Nanobody edits against the toxin RelE

The target is the addiction module toxin RelE, from Bacteria candidate phyla: MPLDSSYSIVVDKKFHKYIEKNLPQQLKKVFDRKLGYLSENPSHPSLNTNPYNVSNKTLKYLGVDAVYEFYINRGFRCIFYVIRAKKQIILAFVGNHEDVKRRFG

The starting nanobody, numbered sequentially rather than by an antibody scheme: QVQLVESGGGLVQAGGSLRLSCAASGFTLSLYPTHWYRQAPGKEREWVAAISRDGGRTHYADSVKGRFTISRDNAKNTVYLQMNSLKPEDTAVYYCNVFVPNGDEPLGNYWGQGTQVTVSS

Predicted structure:
Amino acid sequence: MPLDSSYSIVVDKKFHKYIEKNLPQQLKKVFDRKLGYLSENPSHPSLNTNPYNVSNKTLKYLGVDAVYEFYINRGFRCIFYVIRAKKQIILAFVGNHEDVKRRFG
Amino acid sequence: QVQLVESGGGLVQAGGSLRLSCAASGFTLSLYPTHWYRQAPGKEREWVAAISRDGGRTHYADSVKGRFTISRDNAKNTVYLQMNSLKPEDTAVYYCNVFVPNGDEPLGNYWGQGTQVTVSS
């Protein structure tokens, strides 16, 4: 089921640290623009939001219904969680493909 | 200091109209999409409408489509919610909301204090 404008964004407490650690400075403006699209409509065509496959065990551990991603550019992604009952998107992680694979498998 | 201030609420009979305003100070509203939410007593906060930063795209909850219109006047740093054909179930406190991804303000959600709308039958 597609995400829509009714979903609000919250920020996980560690998210700022992942930005500082993993996101190159030259990508900050692109990331801000993509977050703007996400805040308007998570299904915005310019965003290319896709499910990110994780185990049901991981979903239960995180206390969320689904994990999604969007690309910041060809090399970097943002990971967010969805809680459908709250209509909530939680910004969780930013990194390159290797960072994401290490964090989520 | 970032502030969002809603105004224009009040008491109105069913079938009536109200226009809500969300005025921003301390930041430029045209940089961000803006949302309206509402919360009725004893209920969870409910999303109502959204508008893109330039006003070119609008989005509405099914319960308000065709009755409510979100708009913006970026020269006045203000977003509006025109509410027509009001029903008692529209009774709620209405809030505007902006998610700020970056800039001069901390990343996160900003909310106004809300404005009360009461629709009598």

All structures and binding outcomes here are computed predictions, not experimental measurements.

Q: The binder's P33, in CDR1, packs against target E40, while H59, in CDR2, hydrogen-bonds to E40 and touches target S5 and N41. What do P33S and H59G do together?

A: Predicted affinity falls sharply. S33 still meets E40, but G59 makes no lasting contact, and the binder's N102 lets go of target D32. Losing the histidine side chain is the likelier cause. The starting design stays.

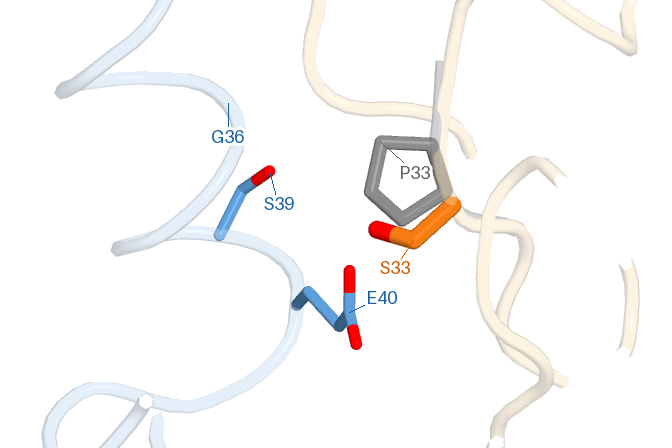
P33S near target S39 and E40, with the old side chain gray, the new one orange and target residues blue. Only one of the repeated predictions is pictured each time, with dashes for its possible hydrogen bonds; a bond that most other predictions lack is treated as absent in the text.

Q: Neither T34 in CDR1 nor G103 in CDR3 has a steady contact with the target. How does the T34V, G103I mutant fare?

A: It is computed to be favorable and becomes the best design so far. I103 lies against target K28 and makes a backbone hydrogen bond to D32, which the binder's N102 releases. The binder's L107 gains a backbone bond to target H16. The added packing may explain the gain, though V34, still without contacts, could help indirectly.

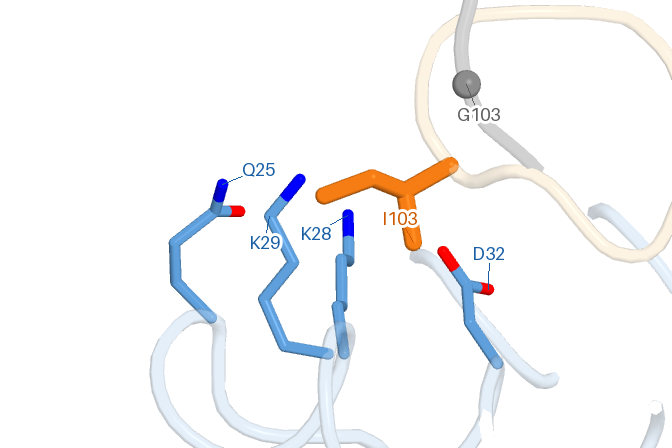
G103I near target K28 and D32, with the old binder overlaid on the new pose.

Q: In CDR2, S52 grazes target E40, and R57 forms a salt bridge with E40 and a hydrogen bond with target H44. In CDR3, P101 touches target D32 and L35, and I103 holds K28 and D32. What follows from S52R, R57K, P101L and I103W?

A: Predicted affinity falls. R52 takes over the salt bridge as K57 nearly disengages, L101 keeps only L35, and W103 reaches target I19, K28 and F31. The relocated charge may be a poor substitute for R57, but the four edits cannot be separated.

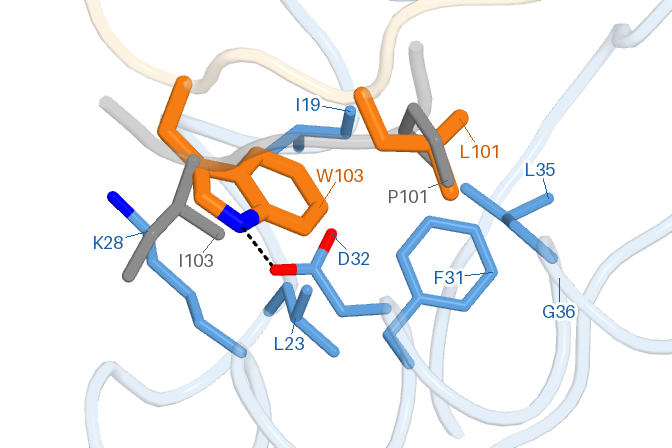
I103W and P101L near target I19, K28, F31 and L35.

Q: R57 pairs with target E40, and N109, in CDR3, hydrogen-bonds to the backbone of target I9. What about R57Q with N109G?

A: The pair is computed to be strongly unfavorable. Q57 bonds to target S5 instead, G109 loses contact, and the binder's H35 and W47 give up their bonds to the backbone of target S39 and S5. Removing two polar anchors probably lets the binder shift.

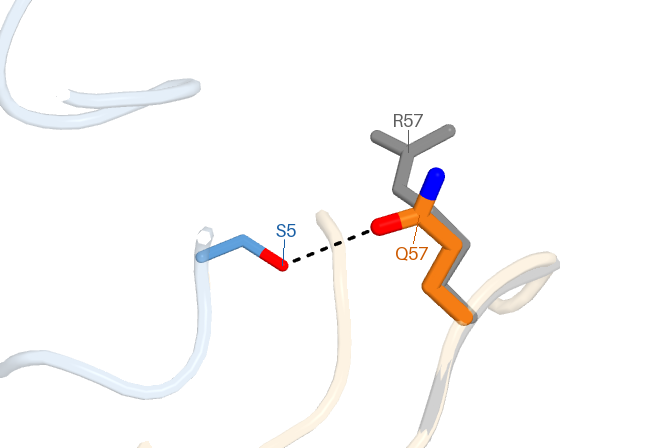
R57Q near target S5, with the old binder overlaid on the new pose.

Q: P33 rests against target E40. What does P33A do alone?

A: Predicted affinity is essentially unchanged, and the edit is not kept. Alanine makes the same contact, so the proline ring seems dispensable.

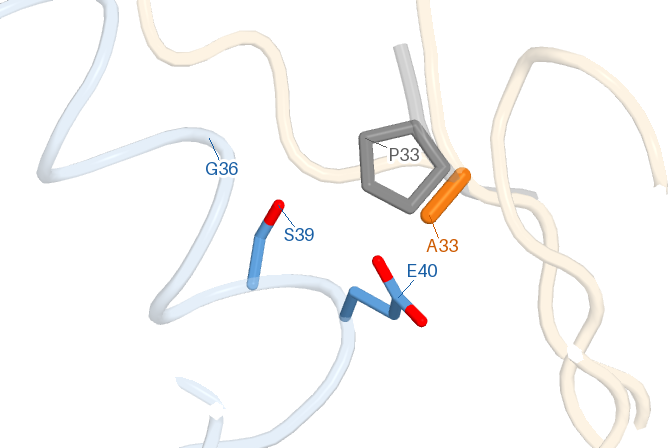
P33A near target G36, S39 and E40.

Q: P33 and H59 meet target E40, P101 touches target D32 and L35, and L107, in CDR3, sits on target V11, F15 and H16. What happens with P33H, H59L, P101L and L107E?

A: Predicted affinity drops steeply, and the model cannot place the binder reliably. Putting a charge against a largely nonpolar patch and removing a hydrogen bond partner of E40 are both plausible causes.

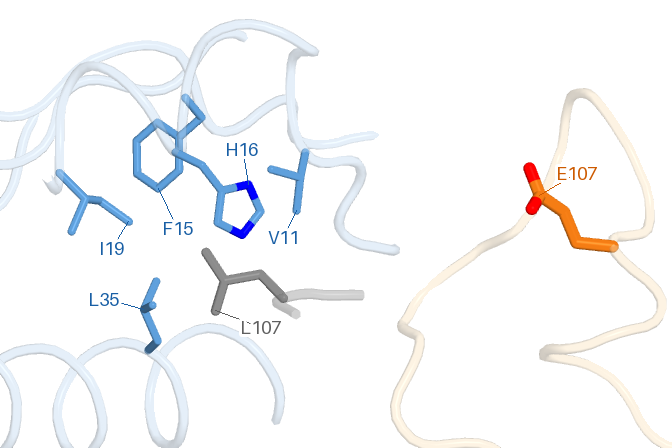
L107E near target V11, F15 and H16, with the mutant overlaid on the earlier design's pose.

Q: I103 packs against target K28 and bonds through its backbone to D32. What is the effect of I103Y?

A: The edit is computed to be neutral and is set aside. Tyrosine reaches target I19 and F31 and hydrogen-bonds to D32, but the K28 contact goes, as does the bond from the binder's L107 to target H16. Gains and losses may cancel.

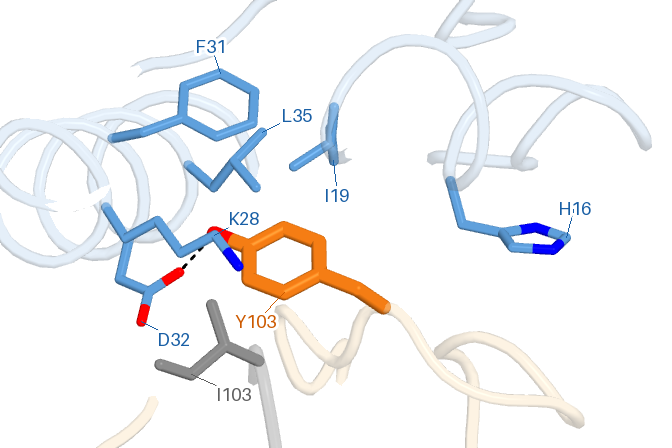
I103Y near target I19, F31 and D32, with the old binder overlaid on the new pose.

Q: L107 covers target V11, F15 and H16, with a backbone bond to H16. How does L107M compare?

A: Predicted affinity rises, making this the best design so far. Methionine keeps all three packing partners and adds target L35, although the backbone bonds from binder positions 103 and 107 are lost. Its longer, flexible side chain probably fits this nonpolar patch better.

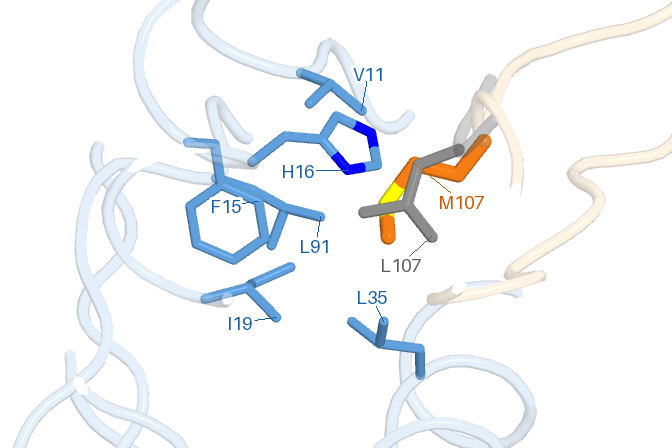
L107M among target V11, F15, H16 and L35.

Q: S52 only brushes target E40, while H59 bonds to it and touches target S5 and N41. What do S52R and H59Q give?

A: A large fall in predicted affinity. R52 presses against E40, and Q59 bonds to S5 instead. The binder's R57 loses its salt bridge to E40, and its R53 forms one. Crowding at 52, loss of the histidine, or both may upset this network.

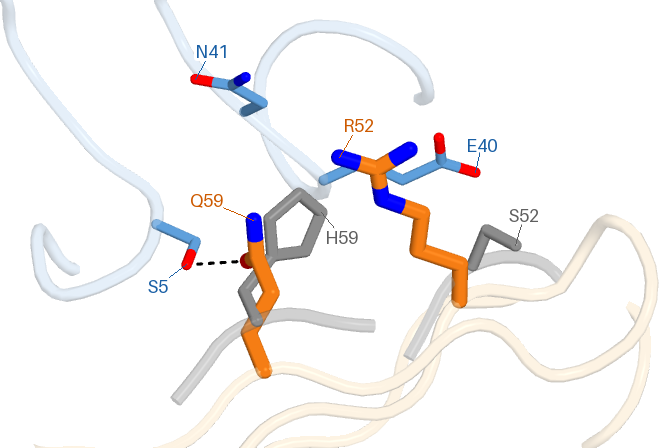
H59Q and S52R near target S5, E40 and N41.

Q: H35, in CDR1, touches target S5 and bonds to the backbone of S39. S52 skims target E40, P101 meets L35, and I103 now lies on I19, K28, F31 and D32. What comes of H35Y, S52Y, P101Y and I103N?

A: The mutant is computed to be highly unfavorable, with no dependable binding mode. Three tyrosines may be too bulky, and asparagine suits a nonpolar surface poorly, but no single edit can be blamed.

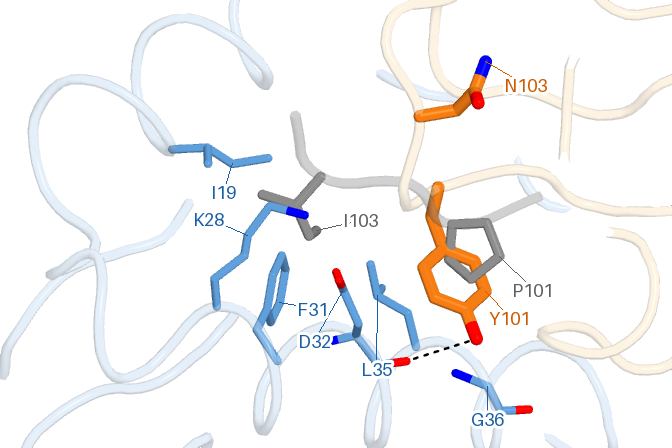
P101Y and I103N near target K28, F31, D32 and L35.

Q: N102, in CDR3, makes only faint contact with target D32. What does N102I change?

A: Predicted affinity holds level, so the edit is not adopted. I102 gains target K28 and a backbone bond to D32. Meanwhile the binder's I103 trades target F31 for K29, and its D104 loses a salt bridge to K28. The loop seems merely to redistribute its contacts.

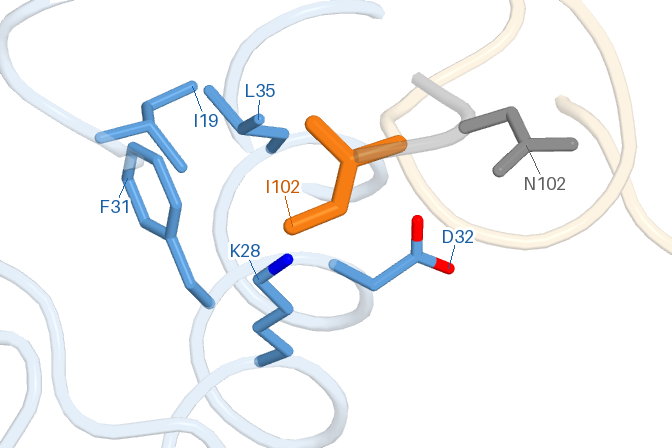
N102I near target K28, F31 and D32.

Q: H35 meets target S5 and S39, and R57 engages target E40 and H44. How do H35K and R57Y fare?

A: They are computed to be unfavorable. K35 bonds to the backbone of target S5, Y7 and S39, but Y57 makes only glancing contacts, and the binder's H59 loses its bond to E40. The binder's R53 pairs with E40, yet apparently neither this nor the lysine's bonds make up the loss.

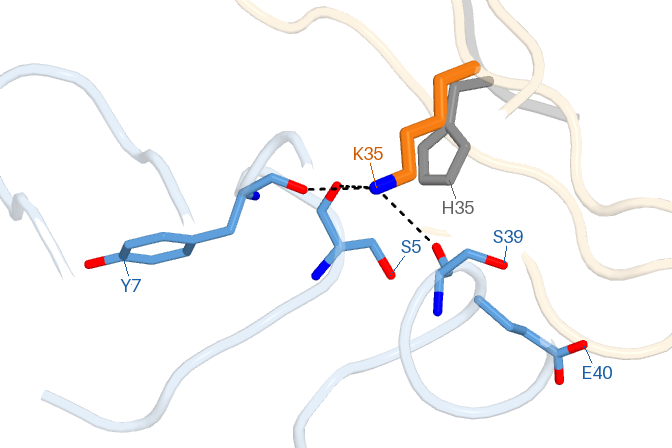
H35K near target S5, Y7 and S39.

Q: E105, in CDR3, lightly touches target H16. What about E105I?

A: Predicted affinity hardly moves, and the best design so far stands. I105 has no stable contact, which suggests this side chain contributes little directly.

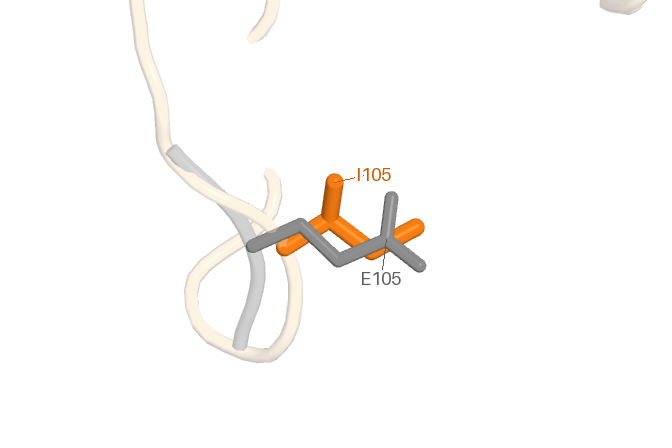
E105I, with no target residue close enough to draw.

Q: N102 and E105 graze target D32 and H16 respectively, D104 forms a salt bridge with target K28, and N109 bonds to the backbone of target I9. What is the result of N102I, D104G, E105I and N109S together?

A: Predicted affinity rises, and all four are carried forward. I102 packs against target K28, F31 and D32, and it and I103 both make backbone bonds to D32. G104 and I105 stay clear of the target, S109 keeps the I9 bond, and the binder's F99 adds target L91. N102I and E105I were each neutral alone, so the gain presumably needs the other edits or the combination. Glycine may let the loop settle differently.

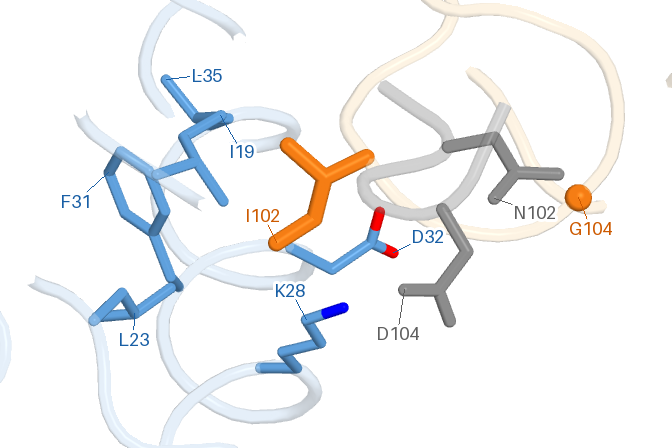
N102I and D104G near target K28, F31 and D32.

Q: P33 sits against target E40, and P101 against target D32 and L35. What do P33R and P101H do?

A: Predicted affinity plunges, and no reliable complex emerges. Arginine might seem a natural partner for E40, but either larger side chain may simply lack room.

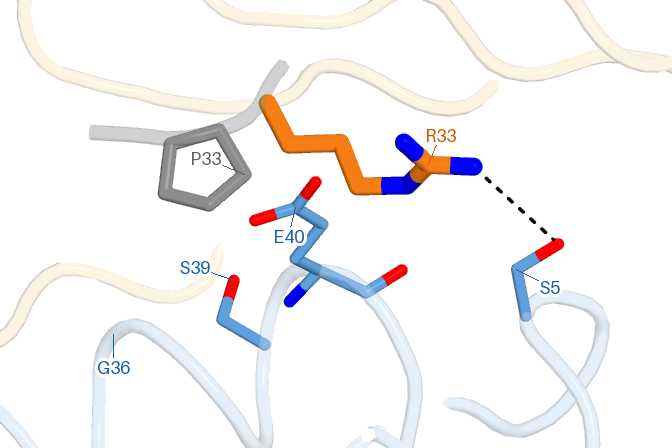
P33R near target G36, S39 and E40.

Q: F99, in CDR3, packs against target I9, V11, S39 and L91. P33 meets target E40, P101 meets D32 and L35, and S109 bonds to I9. What follows from P33T, F99S, P101I and S109K?

A: The set is computed to be very unfavorable. T33 and S99 both hydrogen-bond to S39, but the ring's nonpolar contacts vanish. I101 scarcely reaches its partners, and K109 swaps the I9 bond for contact with target V10. The lost aromatic packing and backbone bond are likely contributors.

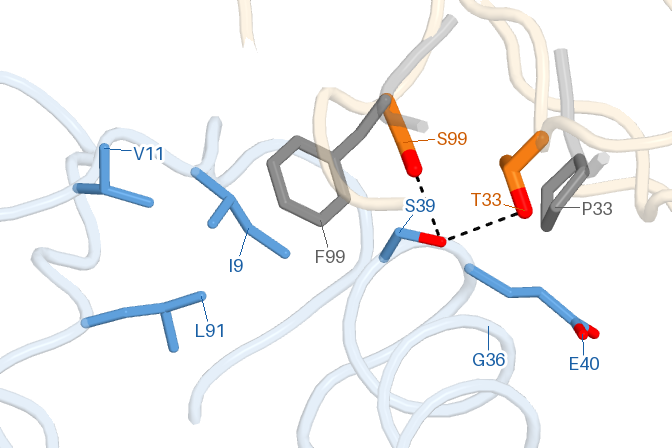
F99S and P33T near target I9, V11, S39, E40 and L91.

Q: P101 leans on target D32 and L35. What does P101G do alone?

A: It is computed to make little difference and is not kept. Glycine only brushes those residues, so the proline's packing appears to be worth little.

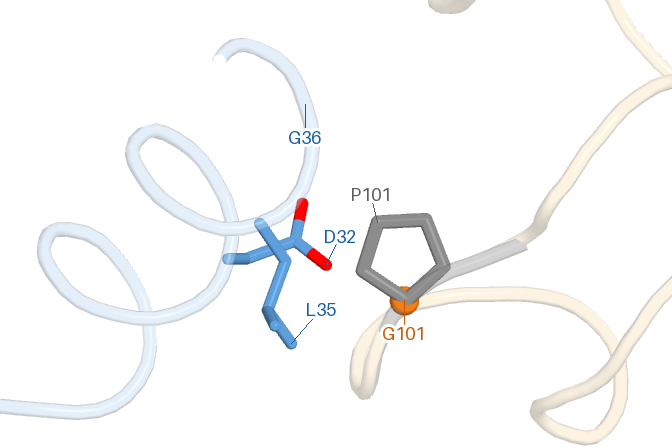
P101G near target D32, L35 and G36.

Q: S52 has slight contact with target E40, and I102 holds target K28, F31 and D32. What about S52L with I102V?

A: Predicted affinity falls a long way. L52 packs against E40, while the binder's R57 and H59 lose their bonds to it, and only its R53 gains a salt bridge there. V102 gives up K28. Bulk at 52 may disturb the E40 network, though the shorter valine could also cost something.

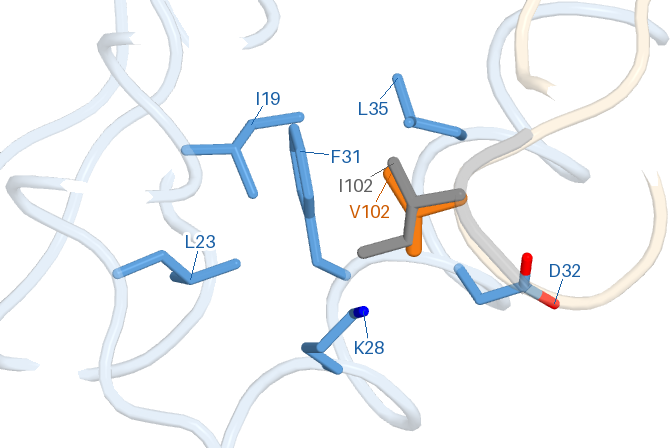
I102V near target K28, F31 and D32.

The best design overall carries T34V, N102I, G103I, D104G, E105I, L107M and N109S. Its interface is modelled with confidence, and its predicted affinity is far above that of the start.

Its sequence: QVQLVESGGGLVQAGGSLRLSCAASGFTLSLYPVHWYRQAPGKEREWVAAISRDGGRTHYADSVKGRFTISRDNAKNTVYLQMNSLKPEDTAVYYCNVFVPIIGIPMGSYWGQGTQVTVSS

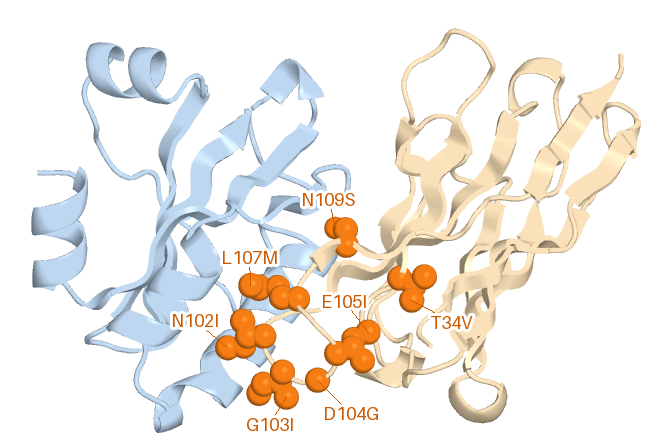
The final complex, with the target pale blue, the binder pale orange and the changed side chains as orange spheres.

The predictions favor a binder that meets target E40 with an arginine at 57 and a histidine at 59. Nearby, the binder's H35 and framework W47 bond to the backbone of target S39 and S5, and a small polar side chain at 109 bonds to that of target I9.

In CDR3 they favor nonpolar packing: phenylalanine at 99 on target I9, V11 and L91, methionine at 107 on target V11, F15 and H16, and isoleucines at 102 and 103 along target K28 to D32, with backbone bonds to D32. Binder position 105 appears tolerant, and 33 and 101 accept smaller residues.

They disfavor enlarging binder positions 33, 52 or 101, replacing H35, R57 or H59, removing the bond from 109, and putting polar or charged side chains at 99 or 107. These cautions all come from mutants with several edits, so each is an inference.